Scientist: The target is the PTS transporter subunit EIIB from Paenibacillus: MNYDQLAKEILSRVGGIENVTSVVHCVTRLRFQLKDEGLAKTEELKNLSGVITVMQSGGQYQVVVGNEVPDVHKAITKIRKWSSDDEETLIPMTKKHPKETSSIVLLI
The starting binder is a nanobody, with both chains numbered sequentially: EVQLVESGGGLVQAGGSLRLFCAASGFTVSSYAIAWLRQAPGKRREWVALIAIDGETIYADSVKDRFTISRDNAKNTVSLQMNSLKPEDTAIYFCARYSRLRYDLWGQGTQVTVSS

Predicted complex (target, then binder):
Amino acid sequence: MNYDQLAKEILSRVGGIENVTSVVHCVTRLRFQLKDEGLAKTEELKNLSGVITVMQSGGQYQVVVGNEVPDVHKAITKIRKWSSDDEETLIPMTKKHPKETSSIVLLI
Amino acid sequence: EVQLVESGGGLVQAGGSLRLFCAASGFTVSSYAIAWLRQAPGKRREWVALIAIDGETIYADSVKDRFTISRDNAKNTVSLQMNSLKPEDTAIYFCARYSRLRYDLWGQGTQVTVSS
């Protein structure tokens, strides 16, 4: 319940879906690539229930949500799925996967 | 009873160091993200540091490189080492358990006062 609502509120405050190039996550953080970080409402995000803090590091806009970040990320991807070229593959790209036919068929 | 109890606060001169402790009872501290927050007079409570379940540590920019959060699983405690203290670090410091996208358990707080 809270994940879906939080996902919508985060997306609106990072400049909307159109401002997001990609989103992945680590242990506690959503990691956004934004077209324009100036559109993000950083202070509103820091005050949002479910957001611990916001950090900008390594060219990423990072929203710290804690150890339930996989559930928040899943809720974000229900709203819109972004392409993620190497996040689900560990293999050096020695072969061309048939990605062009079905990006939805992911190894998980 | 499930609780967090802070200790180690006090008065310290600017440039000094202080170590805060947060003792957990009724639950295992390594099963949750644990945070330190602080509230200065007339200001909103602000997040200071977090230690995640896997041990990742994250710090507010204002304390980065001066404060260190750590966890002692054998003693079921989290601590905050505070170095190079400034008068602006004066606040009541709270430890809190973070779960289900919120702080669901708070200590009573310990006062830290940094004199110039």

Colleague: All structures and binding effects here are computed, so experiments might show something different.

Scientist: Is the target predicted to be bound less tightly after Y98L, in the binder's CDR3?

Colleague: Yes, far less tightly. Tyr98 hydrogen-bonds to the backbone of the target's Gly50 and Val65 and rests against Ile52, Val65 and Gly66. With leucine, the model cannot place the binder reliably. Losing both the broad ring and its hydroxyl probably costs too much.

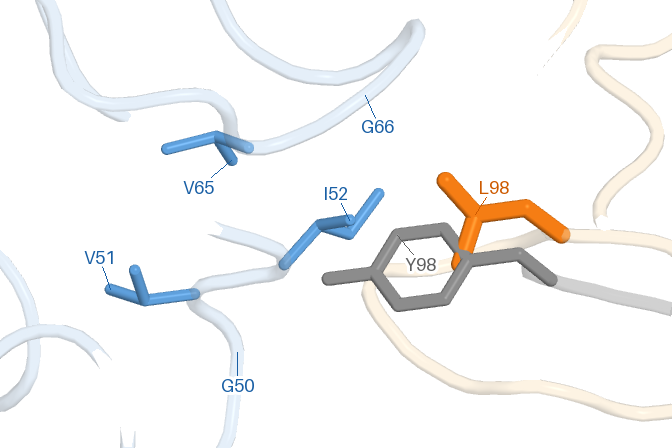
Y98L near target Gly50, Ile52 and Val65, with the old side chain gray, the new one orange and target residues blue. The close-ups each come from a single predicted structure, whose polar contacts are dashed; some don't hold up in repeat predictions, and the text doesn't count them.

Scientist: Is L50M, in CDR2, expected to enhance or reduce affinity?

Colleague: Neither, so Leu50 stays. Leucine touches the target's Ile52, and methionine keeps that contact while also reaching Thr28. Either hydrophobic side chain seems to serve.

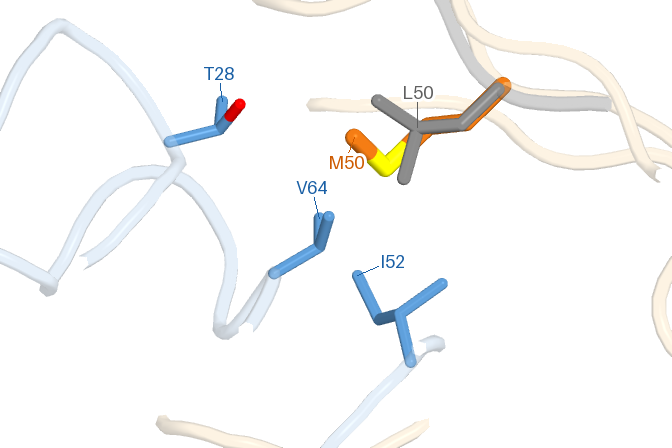
L50M with target Thr28, Ile52 and Val64.

Scientist: Is Y103D, in CDR3, harmful or helpful?

Colleague: Very harmful, the prediction suggests. Tyr103 only grazes the target's Ile52, yet aspartate leaves no dependable binding arrangement. So faint a contact doesn't explain the loss, though the ring might support the binder's own loop.

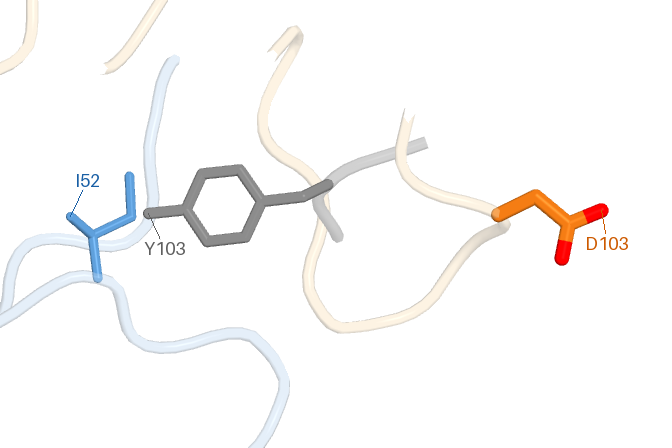
Y103D laid onto the earlier design's pose, beside target Ile52.

Scientist: What's the verdict on L101F, also in CDR3?

Colleague: Unfavourable, with much weaker predicted binding. Leu101 nestles against the target's helical residues Tyr3, Leu6 and Val72, and its backbone hydrogen-bonds to that of Gly50. The phenylalanine mutant has no trustworthy placement. It is hydrophobic too, so I suspect its rigid ring is the wrong size or shape.

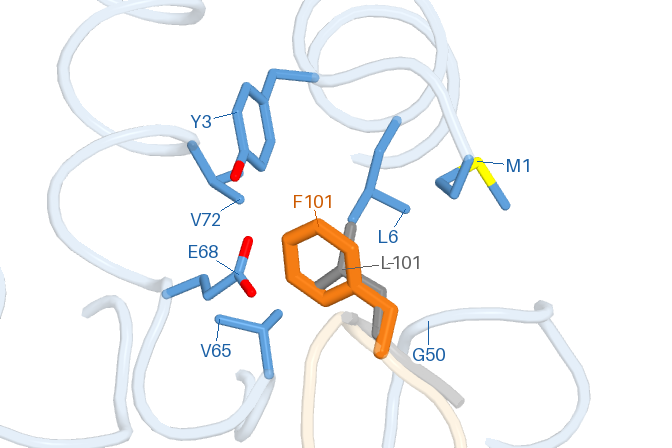
L101F among target residues including Tyr3, Leu6, Gly50 and Val72.

Scientist: Is I58R, in CDR2, bad news for binding?

Colleague: Yes, the prediction is very bad news. Ile58 lies against the target's strand residues Arg29, Met55 and Val64, whereas the arginine mutant's position is uncertain. A positive charge probably suits neither the hydrophobic pair nor the similarly charged Arg29.

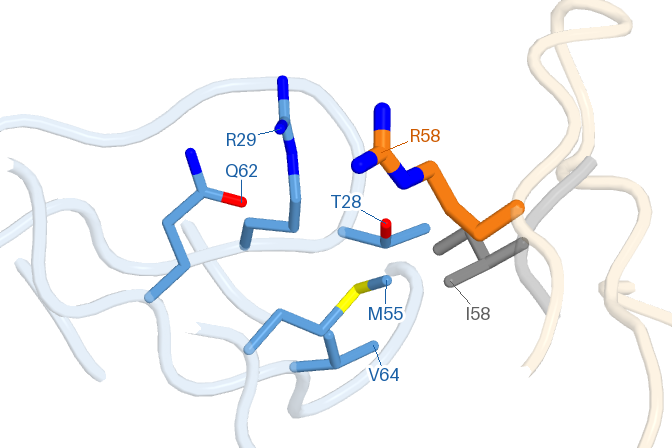
I58R with target residues including Arg29, Met55 and Val64.

Scientist: Should I expect E56W, in the same loop, to leave binding intact or change it?

Colleague: Expect a large change for the worse. Glu56 hydrogen-bonds to the target's Thr28 and forms a salt bridge with Arg29. With tryptophan, no convincing complex emerges. Its bulky, uncharged ring seems a poor substitute at this polar spot.

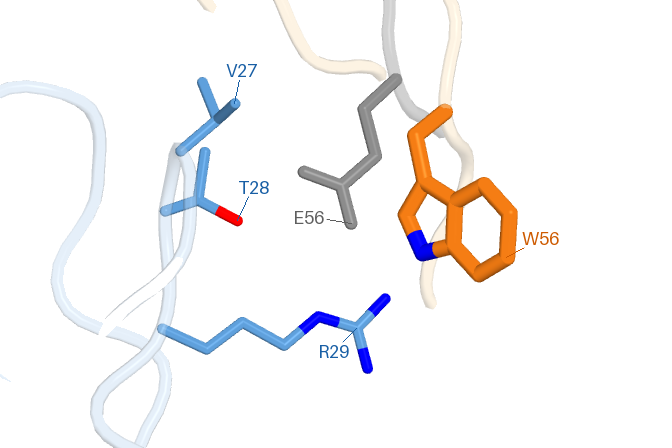
E56W beside target Val27, Thr28 and Arg29.

Scientist: Does the model have the target bound less tightly after A33L, in CDR1?

Colleague: No, much more tightly, and this mutant becomes the current lead. Ala33 merely brushes the target's Asn67, while leucine reaches Ile52 and Gly66. The binder's Tyr98 loses its hydrogen bond to the target's Val65 backbone, but filling space beside hydrophobic Ile52 apparently outweighs that.

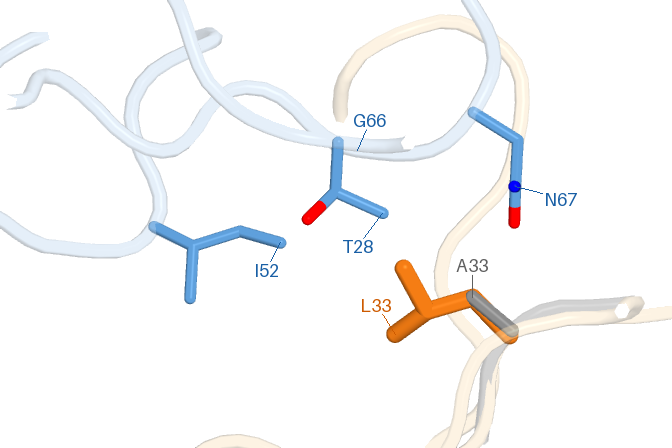
A33L with target Thr28, Ile52, Gly66 and Asn67.

Scientist: On that background, is I58L expected to raise or lower affinity?

Colleague: It's expected to raise it, so the edit joins A33L in the current lead. Both side chains meet the target's Arg29, Met55 and Val64, so the contacts don't explain the gain. Leucine branches farther from the backbone and may fit more comfortably.

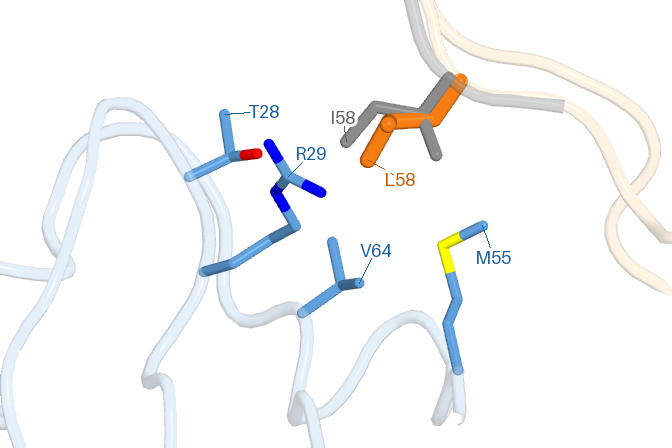
I58L beside target Thr28, Arg29, Met55 and Val64.

Scientist: Does Y98W hurt or help?

Colleague: It helps, by prediction, and is carried forward. In the current lead, Tyr98 touches the target's Ile52 and hydrogen-bonds to the Gly50 backbone. Tryptophan spreads across Gly50, Val51, Ile52 and Val65, and bonds to the Val65 backbone instead. The binder's Leu101 also gains a backbone hydrogen bond to the target's Glu68. The larger ring probably covers more surface while still supplying a hydrogen-bond donor.

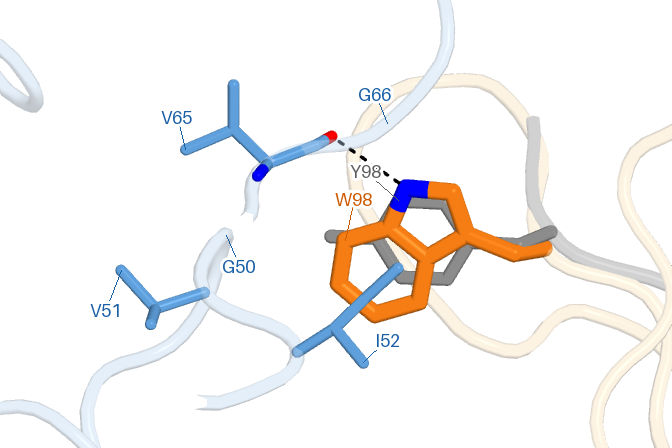
Y98W with target Gly50, Val51, Ile52, Val65 and Gly66.

Scientist: And the verdict on E56Q?

Colleague: Neutral. Predicted binding is about the same, and Glu56 stays. Glutamine gives up the salt bridge to the target's Arg29, but keeps the Thr28 hydrogen bond and touches Val27. Given the tryptophan result, size and hydrogen bonding may matter more here than charge.

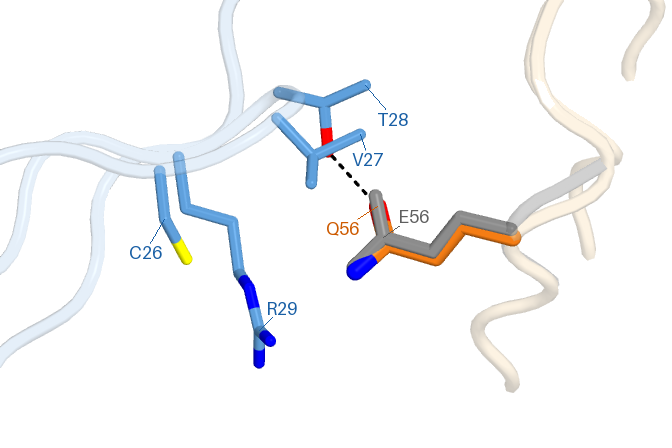
E56Q near target Cys26, Val27, Thr28 and Arg29.

Scientist: Is R100S, in CDR3, bad news?

Colleague: Neither good nor bad in the model, so the current lead stands. Arg100 leans on the target's Met1 and makes a backbone hydrogen bond to Glu68. Serine loses the first and keeps the second, suggesting that the long, charged side chain is dispensable.

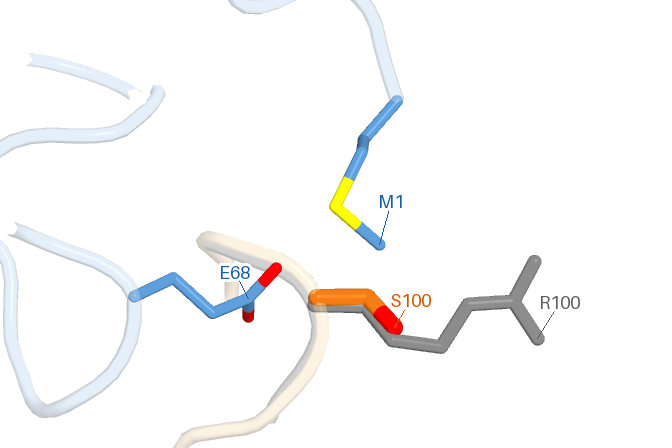
R100S with target Met1 and Glu68.

Scientist: Should W98V preserve binding or alter it?

Colleague: It's predicted to make it much worse. Of tryptophan's partners on the target, valine retains only Ile52, and the Val65 hydrogen bond goes. The binder's Arg100 also loses touch with the target's Met1. As with leucine earlier, a smaller aliphatic side chain seems unable to replace the ring.

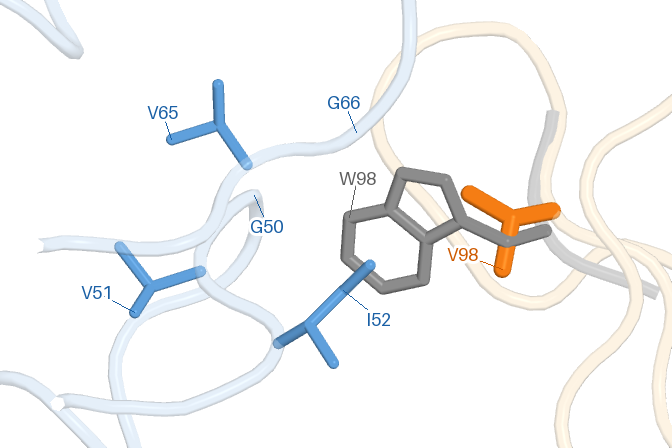
W98V beside target Gly50, Val51, Ile52, Val65 and Gly66.

Scientist: Is the computed grip looser after R100G?

Colleague: Yes, looser. Arginine's Met1 contact and Glu68 hydrogen bond give way to faint contact with the target's Gly50 and Glu68. Nearby, the binder's Trp98 stops resting against the target's Val65, and Leu101 pulls away from Tyr3 and Leu6. Since serine is tolerated, glycine's flexibility probably unsettles the loop.

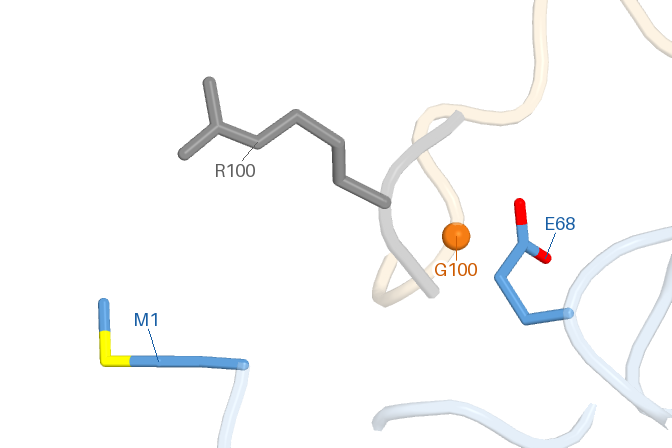
R100G with target Met1 and Glu68.

Scientist: Would Y103L be expected to enhance or reduce affinity?

Colleague: To reduce it sharply, in the prediction. Tyrosine's light touch on the target's Ile52 is gone, with no lasting contact from leucine, and the binder's Trp98 loses the target's Val51. With both a charged and a hydrophobic replacement faring badly, I infer that Tyr103 helps hold CDR3 in shape.

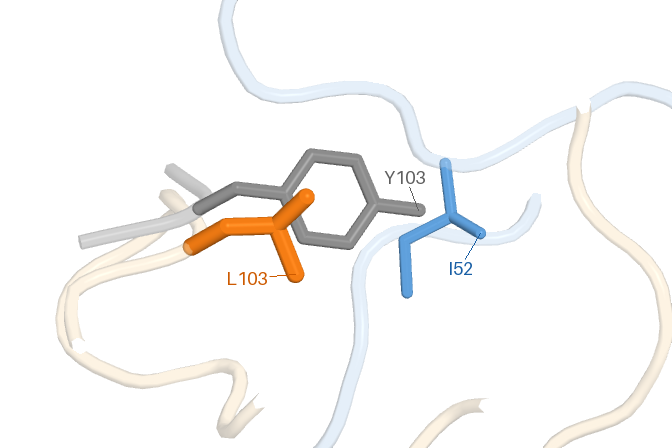
Y103L near target Ile52.

Scientist: Is W98D harmful or helpful?

Colleague: Very harmful, going by the model. Tryptophan's broad coverage and hydrogen bond shrink to a glancing contact with the target's Val65. Aspartate is short and charged, probably a poor match for hydrophobic side chains and backbone carbonyls.

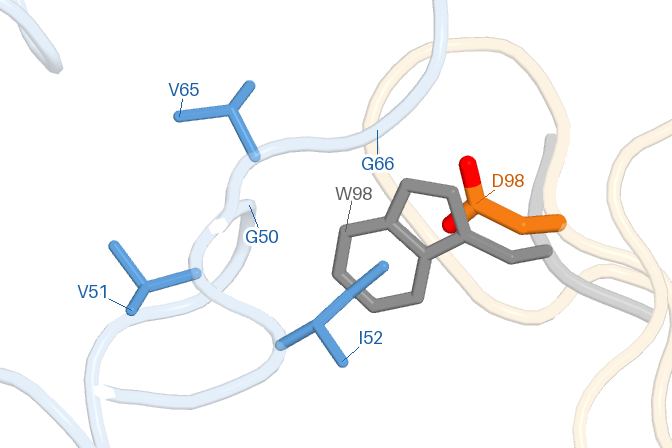
W98D with target Gly50, Val51, Ile52, Val65 and Gly66.

Scientist: What's the verdict on R100Q?

Colleague: Neutral, with predicted binding essentially unchanged, so Arg100 remains. Glutamine keeps both the contact with the target's Met1 and the backbone hydrogen bond to Glu68. Again, the positive charge looks unnecessary.

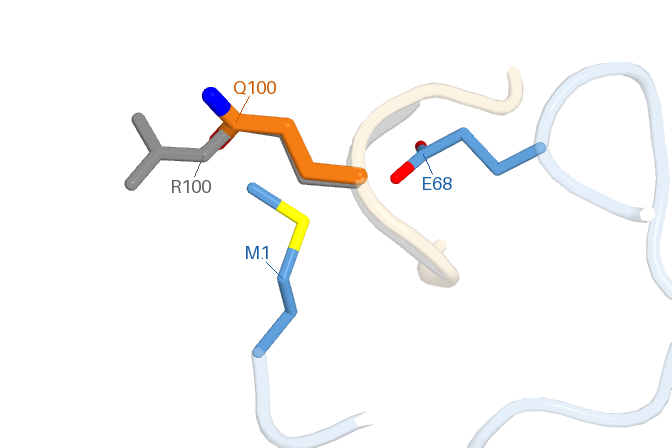
R100Q beside target Met1 and Glu68.

Scientist: Which design comes out best overall?

Colleague: The one carrying A33L/I58L/Y98W, with a confidently modelled interface and far better predicted binding than the start: EVQLVESGGGLVQAGGSLRLFCAASGFTVSSYLIAWLRQAPGKRREWVALIAIDGETLYADSVKDRFTISRDNAKNTVSLQMNSLKPEDTAIYFCARWSRLRYDLWGQGTQVTVSS

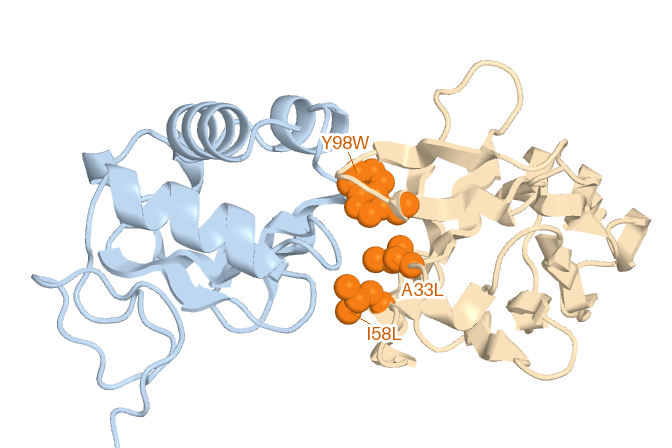
The whole final complex, with the target pale blue, the binder pale orange and side chains that differ from the start as orange spheres.

Scientist: So what does this target want from a binder?

Colleague: The predictions favor hydrophobic cover around the target's Ile52, supplied by the binder's Leu33, framework Trp47, leucine or methionine at 50, and Trp98. Position 98 does best with a large aromatic that can also hydrogen-bond to the target's backbone. Leucine is preferred at 58, against the target's Arg29 and Val64, and at 101, against Tyr3 and Leu6. Glutamate or glutamine suits 56, facing the target's Thr28. Position 100 accepts arginine, serine or glutamine, all of which keep the backbone bond to Glu68.

The predictions argue against leucine, valine or aspartate at 98, bulky rings at 56 or 101, arginine at 58 and glycine at 100. They also favor keeping Tyr103, however little of the target it touches.